# Side-chain replacements in an Fv directed at ribosomal protein L30e

The target is the archaeal 50S ribosomal protein L30e.

Target sequence: MVDVGRVLKTTLRDGKVVIGLKKVRNAINEGSAKMVVIARNCPQREKLQKAISDKGVSCYEYPGTGVDLGYICGKPFSISTFAVIDAGGTDILKLAKKKII

Starting Fv, numbered sequentially along each chain: VH: QVQLVQSGAEVKKPGASVKVSCKASGYNLTELQNNWMRQAPGQGLEWMGWIFLVVNSIKYADKFQGRVTFTLDTSISTAYMELSRLRSDDTAVYYCARESPDNTALDYWGQGTLVTVSS VL: DVVMTQSPLSLPVTLGQPASISCRSSQSLLEPDEDTLLHWYLQKPGQSPQLLIYKISDRFSGVPDRFSGSGSGTDFTLKISRVEAEDVGVYYCMQLQYLPYTFGQGTKLEIK

In silico complex, binder last:
């Protein structure tokens, strides 16, 4: 899993995602989110992380800001968070490793 | 303590290249976005781009695309900015800065490197 | 590109008096459910810029409480409640909300 940026961009192109805090929370609550990507500076980060944990959804904590995440995903706008609904054949779900033990 | 220490002043002729170094201490250079700015004499600040190695993210501001390259040497915790095909209006103080892990601002800056381009 | 416009560009102030610097963006920096990445820097004579205020109003570590920031959307203000000699320099606003990152032109604060 060498190129995080390529995996993220390809997932947005070939898969199905929802972007933004409100839509991500709805996808978590509906059970359609397979994983959530969170930028370092995501607003209400702790509240969102609790919702992810409560529903047992996988999470990838992107080490950059929303501006960087939006850029690496090929978007002209900031992405604070997005949820993966369908990975579209990418390895994006491998970024989120649940801790075992 | 977080610190960024840049290489010394340089005098270059038009058409040459310059490579400015920025040695980081007190944090892991690869884990944070490293930004480059410049400031022409008596003028304001201009953002040149960033390098963010852990996610392989490099952005060059459009004005510099094709003339600037950002690299890191992680073994000596040093970032580099190389600007090619220099012209007189590239005379400026060049700064490196890191993006804060906590608040996203550029919280620590190098002391600056004066690059003078003159015939 | 988001253009950041500062006023005034030159600000002579009497010691002990308040100062106010305006920064206006060419488009709103307000995003739903996101912090506004609008920051203020001071460049003292002969030095590199130093962070004063981040995210509109949060003071950086070690910055005196006489510095405050406010604003929203397109209009932002830096205030110094009581100017001291060490406050001399050029003040810049910077936005990191949209690429490319952009700075205001600077406001030179001087003691008159």
């Amino acid at each position: 899993m060498v190129d995080v940026g390529r995996v993220l961009k390809t997932t947005l192109r070939d898969g199905k995602v929802v972007i933004g805090l409100k839509k991500v929370r709805n996808a978590i609550n509906e059970g359609s989110a397979k994983m959530v990507v969170i930028a370092r500076n995501c607003p209400q980060r702790e509240k969102l992380q609790k919702a992810i944990s409560d529903k047992g959804v996988s999470c990838y904590e992107y080490p950059g800001t929303g501006v960087d995440l939006g850029y690496i995903c090929g978007k002209p706008f900031s992405i604070s968070t997005f949820a993966v609904i369908d990975a579209g054949g990418t390895d994006i779900l491998k970024l989120a490793k649940k801790k075992i033990i | 303590q977080v610190q960024l220490v840049q290489s010394g002043a340089e005098v270059k002729k038009p058409g040459a290249s310059v490579k400015v170094s920025c040695k980081a201490s007190g944090y892991n250079l690869t884990e944070l976005q490293n930004n480059w700015m410049r400031q022409a004499p008596g003028q304001g600040l201009e953002w040149m781009g960033w390098i963010f190695l852990v996610v392989n993210s490099i952005k060059y501001a459009d004005k510099f695309q094709g003339r600037v390259t950002f690299t890191l040497d992680t073994s000596i915790s040093t970032a580099y900015m190389e600007l090619s095909r220099l012209r007189s209006d590239d005379t400026a103080v060049y700064y490196c800065a890191r993006e804060s892990p906590d608040n996203t601002a550029l919280d620590y800056w190098g002391q600056g490197t004066l690059v003078t381009v003159s015939s | 590109d988001v253009v950041m416009t500062q006023s005034p560009l030159s600000l002579p102030v009497t010691l002990g008096q308040p100062a106010s610097i305006s920064c206006r963006s060419s488009q709103s920096l307000l995003e739903p459910d996101e912090d506004t990445l609008l920051h203020w820097y001071l460049q003292k004579p002969g030095q590199s810029p130093q962070l004063l205020i981040y995210k509109i109003s949060d003071r950086f570590s070690g910055v005196p409480d006489r510095f405050s920031g406010s604003g929203s959307g397109t209009d932002f203000t830096l205030k110094i409640s009581r100017v001291e000699a060490e406050d001399v320099g050029v003040y810049y606003c910077m936005q990191l909300q949209y690429l490319p990152y952009t700075f205001g032109q600077g406001t030179k604060l001087e003691i008159k």

All structures and binding outcomes described here are computed predictions, with no experimental measurement behind them.

## CDR-L1, CDR-H2 and CDR-L3

According to the prediction, VL E31H makes the Fv better at holding the target. The glutamate has no stable partner, whereas histidine hydrogen-bonds to the backbone of target S78. Nearby, VL D33 gains a hydrogen bond to the target L21 backbone and packing against S80. Removing one charge from this acidic loop may help it settle. This variant becomes the baseline, the design against which replacements are judged.

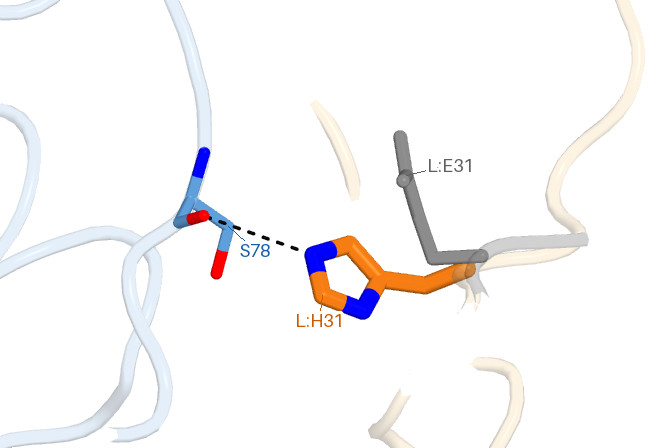
VL E31H beside target S78, with the old side chain in gray, the new one in orange and the target in blue. The close-ups each come from a single predicted structure, whose polar contacts are dashed; only those that persist from model to model count as bonds in the text.

Predicted binding deteriorates after VH V54Y. Tyrosine keeps valine's contact with target P63, reaches V4 and hydrogen-bonds to Y60. Although other contacts also form, VH F52, V55 and T104 lose their packing against target G64, P63 and N41, respectively. The large ring may gain its contacts by displacing its neighbors.

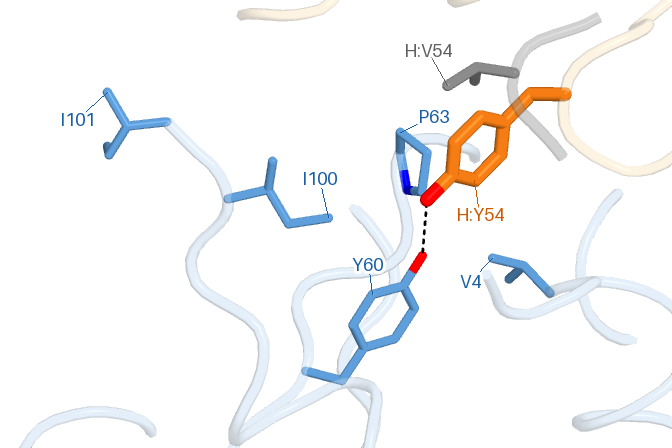
VH V54Y with target V4, Y60, P63, I100 and I101.

VL L99Y is expected to hinder binding. Like leucine, tyrosine lies against target V67 and Y71, and it adds a hydrogen bond to D68. However, target D68 loses its packing with VH W50 and F52 and sits close to the like-charged VH E99, which plausibly outweighs the new bond.

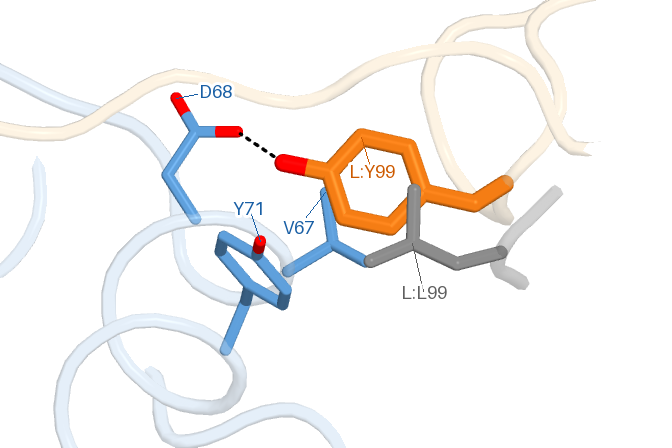
VL L99Y with target V67, D68 and Y71.

The VH F52E variant is dropped, as it is predicted to bind far worse. Phenylalanine covers target P63, G64 and D68, while the variant cannot be placed reliably on the target. Losing the ring and bringing a carboxylate toward D68 are both likely penalties.

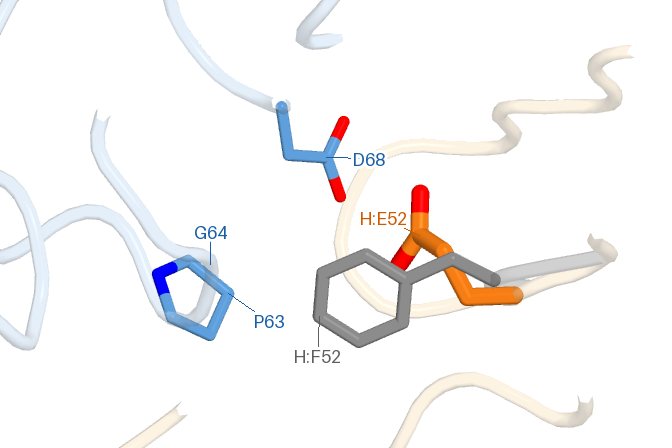
VH F52E laid onto the baseline pose, with target P63, G64 and D68.

Per the model, VH L53A with VL H31E probably impairs recognition severely. VH position 53 has no lasting target contact as either residue. The VL reversion removes the hydrogen bond to target S78, along with the contacts VL D33 had gained at L21 and S80. This points to position 31, although a structural cost from the alanine cannot be excluded.

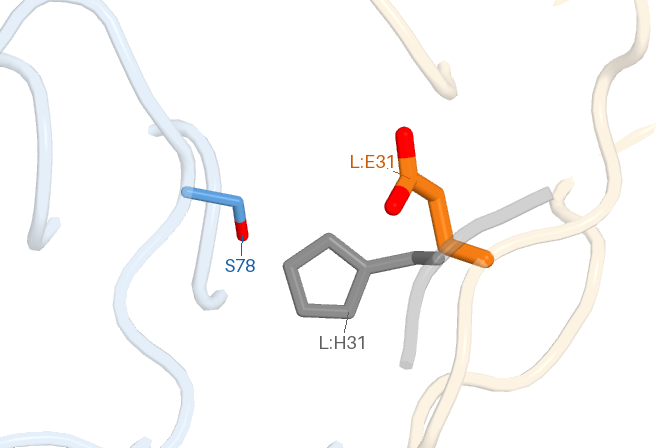
VL H31E beside target S78.

According to the prediction, VL E34V loosens the Fv's hold. Glutamate hydrogen-bonds to target S78, whereas valine only grazes P43 and S80, and VL H31 and D33 lose contacts too. The short, branched side chain seems to give up a polar bond without reaching far enough to pack.

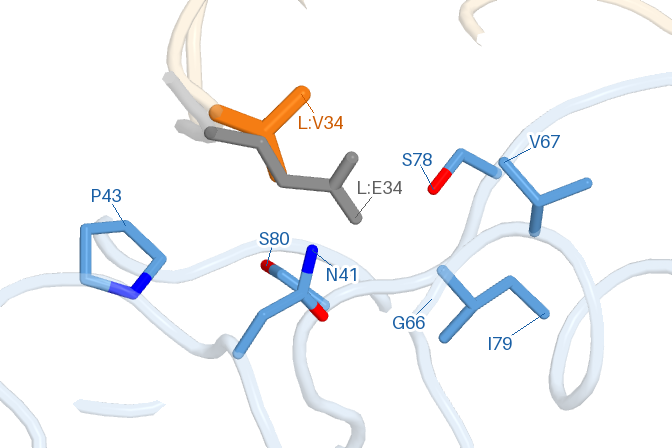
VL E34V with surrounding target residues, including P43, S78 and S80.

## The VH loops around target R40 and D68

Computed binding deteriorates sharply after VH N56H with VH P101L. Position 56 remains at the margin of the interface. Where proline only brushes target R40, leucine rests against R40 and G64, but R40 loses its salt bridge with VH E99 and its hydrogen bond to the VH S100 backbone. That trade may be unfavorable, though neither replacement is tested alone.

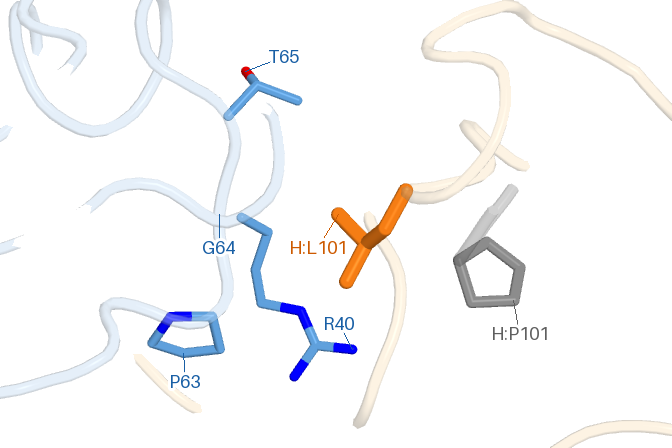
VH P101L with target R40, P63, G64 and T65.

Together, VH Q33E and VH E99G greatly hinder predicted binding. In the baseline, VH Q33 hydrogen-bonds to target D68 and VH E99 pairs with target R40. The variant has no dependable bound structure, but an acid facing D68 and a missing salt bridge could each contribute.

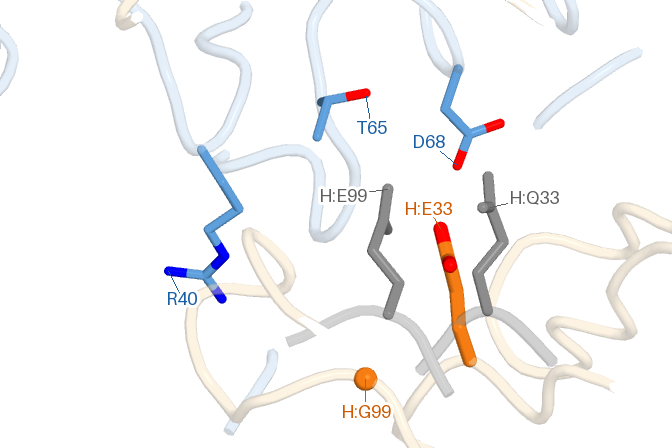
VH Q33E and E99G with target R40, T65 and D68.

The VH S57M variant is discarded, with far worse modelled binding. Serine hydrogen-bonds to target D68, and no convincing arrangement emerges with methionine. The longer side chain lacks the hydroxyl and may also crowd the site.

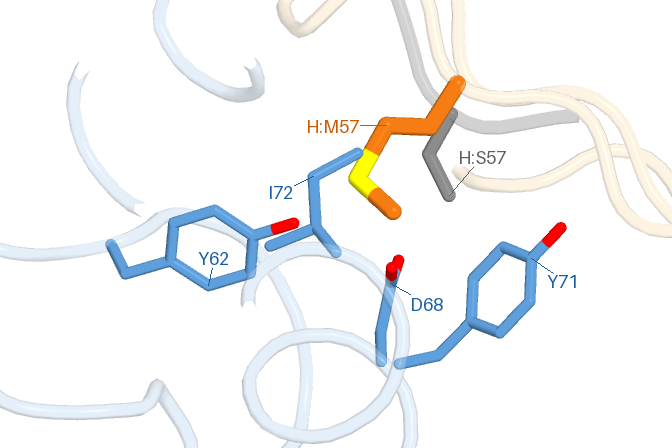
VH S57M laid onto the baseline pose, with target Y62, D68, Y71 and I72.

Per the model, VH F52W with VL E34T probably impairs recognition by a wide margin. The pair alters both the ring over target P63 and G64 and a hydrogen-bond partner of target S78. Tryptophan may be too bulky or threonine too short, but the complex is too uncertain to tell.

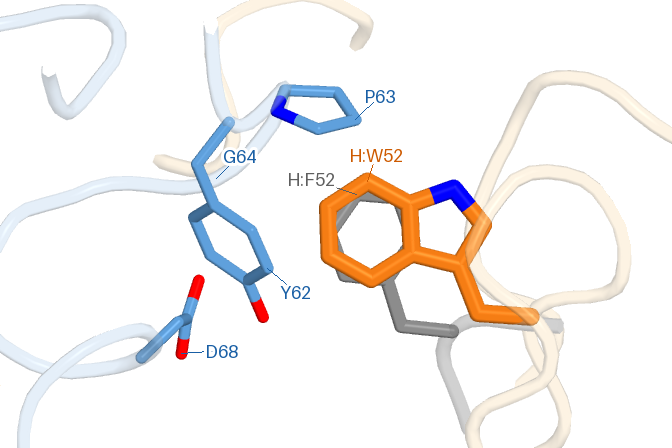
VH F52W with target Y62, P63, G64 and D68.

According to the prediction, VH S57D makes the Fv far worse at holding the target. No reliable placement is found. Aspartate is compact, but it cannot ordinarily donate a hydrogen bond to target D68 and would repel it. Taken with the methionine result, this suggests a need for a small, neutral donor.

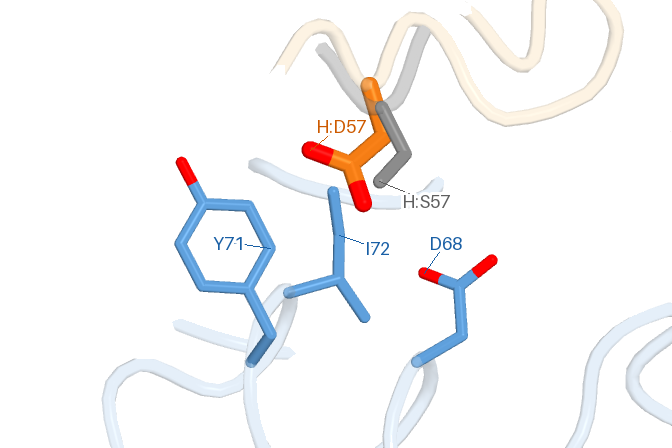
VH S57D laid onto the baseline pose, with target D68, Y71 and I72.

## Contacts near target P63, N41 and L21

Modelled binding deteriorates after VH V54E with VH T104G. Glutamate maintains the contact with target P63, but glycine gives up threonine's packing against N41 and scarcely reaches T65. The bonds from VH E99 and S100 to target R40 disappear, as does that from VL H31 to target S78. A more flexible CDR-H3 is one possible cause.

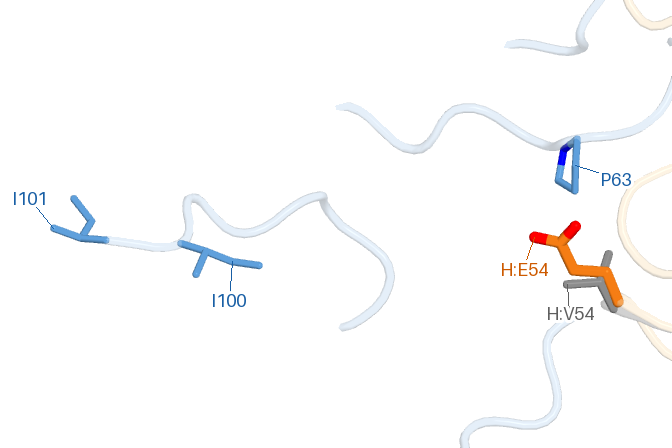
VH V54E with target P63, I100 and I101.

VL D33G is predicted to hinder binding. Aspartate hydrogen-bonds to target S80 and the L21 backbone while nestling against P43, whereas glycine keeps only a glancing contact with P43. VL H31 also loses its bond to target S78, suggesting that these loop residues support each other.

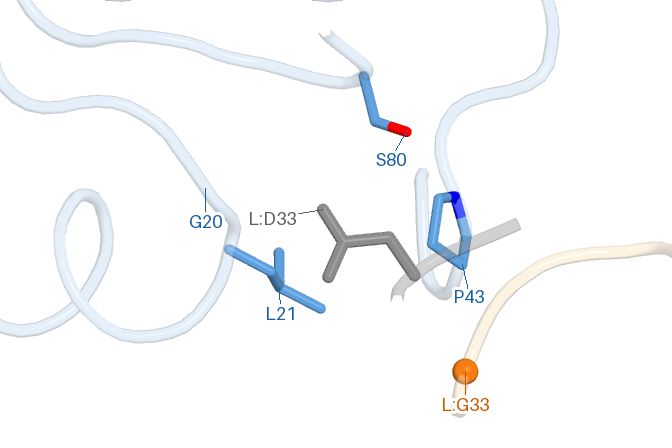
VL D33G with target G20, L21, P43 and S80.

The variant combining VH V54E and VH T104Y is kept, as it is predicted to bind better. Glutamate again rests on target P63. Tyrosine retains the contacts with target N41 and T65, and adds packing against R40 and a hydrogen bond to its backbone. These appear to offset the loss of R40's bonds to VH E99 and S100. With VH E54 present, tyrosine thus outperforms glycine at position 104, while the glutamate's own effect remains unknown. Both replacements enter the baseline.

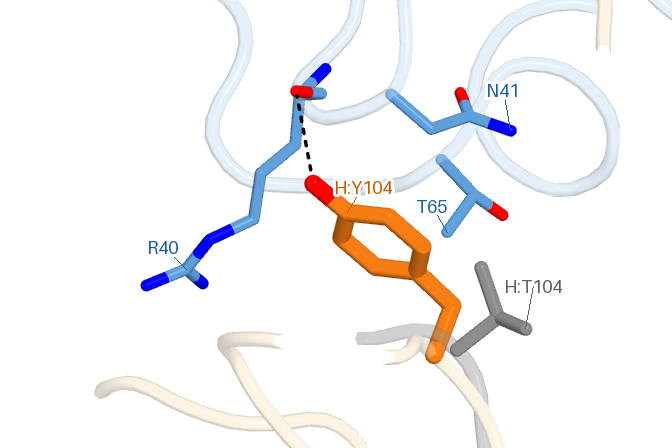
VH T104Y with target R40, N41 and T65.

## CDR-H2 and the tip of CDR-L1

Per the model, VH W50V with VH E54Y probably impairs recognition greatly. In the baseline, tryptophan spans target D68 and Y71 and glutamate meets P63; the variant finds no well-defined position. Loss of the broad indole surface is a plausible cause, but tyrosine at position 54 is also unfavorable alone in the earlier baseline.

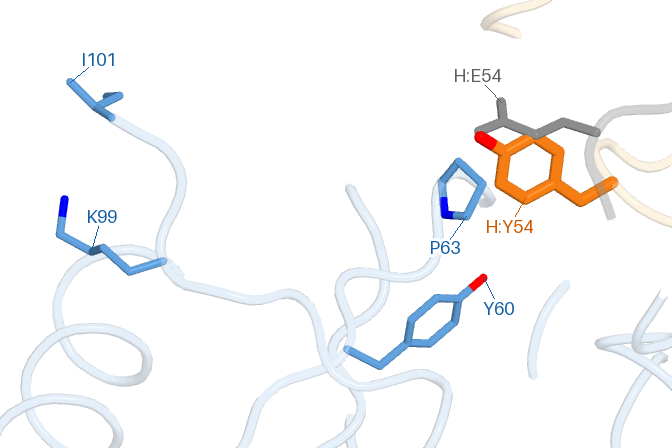
VH E54Y with target Y60, P63, K99 and I101.

According to the prediction, VL E34L strengthens the Fv's hold. Leucine gives up the hydrogen bond to target S78 but packs against N41 and C42 as well as S80, and the VL Q97 backbone now bonds to S78. VH Y104 loses its hydrogen bond to target R40. Leucine is one carbon longer than valine, which may let it reach surface that valine misses. The replacement joins the baseline.

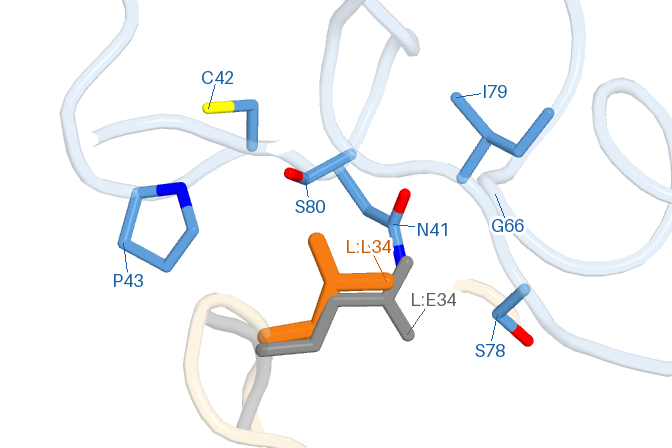
VL E34L with surrounding target residues, including N41, C42, S78 and S80.

Predicted binding remains comparable after VH N56S. Asparagine hydrogen-bonds to target D3, whereas serine only skims D3 and I72. This peripheral bond apparently contributes little, and the baseline keeps asparagine.

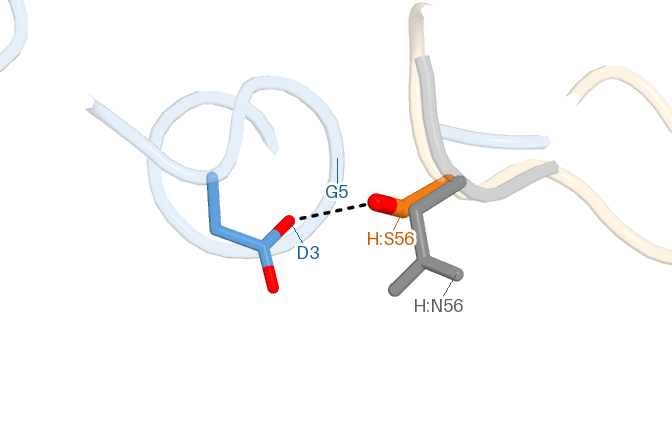
VH N56S with target D3 and G5.

VH F52G with VL D33W strongly hinders computed binding. Glycine removes the ring covering target P63 and G64, and tryptophan replaces the carboxylate bonded to target L21 and S80. Without a trustworthy complex, the contacts cannot show which matters more.

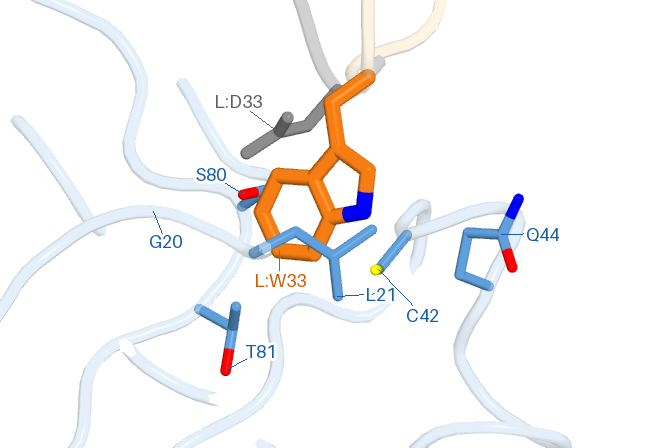
VL D33W laid onto the baseline pose, with target residues including L21, C42 and S80.

## The whole interface

The best design carries VH V54E and T104Y together with VL E31H and E34L. It is predicted to bind far better than the starting Fv, through a confidently modelled interface.

Its sequence: VH: QVQLVQSGAEVKKPGASVKVSCKASGYNLTELQNNWMRQAPGQGLEWMGWIFLEVNSIKYADKFQGRVTFTLDTSISTAYMELSRLRSDDTAVYYCARESPDNYALDYWGQGTLVTVSS VL: DVVMTQSPLSLPVTLGQPASISCRSSQSLLHPDLDTLLHWYLQKPGQSPQLLIYKISDRFSGVPDRFSGSGSGTDFTLKISRVEAEDVGVYYCMQLQYLPYTFGQGTKLEIK

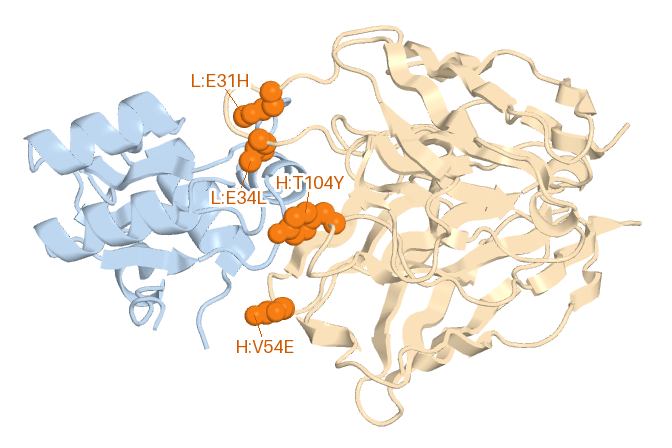
The final complex, with the target in pale blue, the Fv in pale orange and side chains that differ from the start as orange spheres.

Around target P63 to Y71, the predictions favor aromatic packing from VH W50 and F52, a leucine at VL 99, and neutral hydrogen-bond donors for target D68 at VH Q33 and S57. Over target R40, N41 and T65, they favor the large tyrosine ring at VH 104, tested alongside VH E54. Near target L21, N41, S78 and S80, the preferred combination is hydrogen bonding from VL H31 and D33 with nonpolar packing from VL L34. VH 56 tolerates either asparagine or serine.

The predictions disfavor acids facing target D68, a long side chain at VH 57, tyrosine at VH 54 or VL 99, glutamate at VL 31, and shortened side chains at VL 33 or 34. Added contacts appear to help only when they outweigh those disturbed nearby.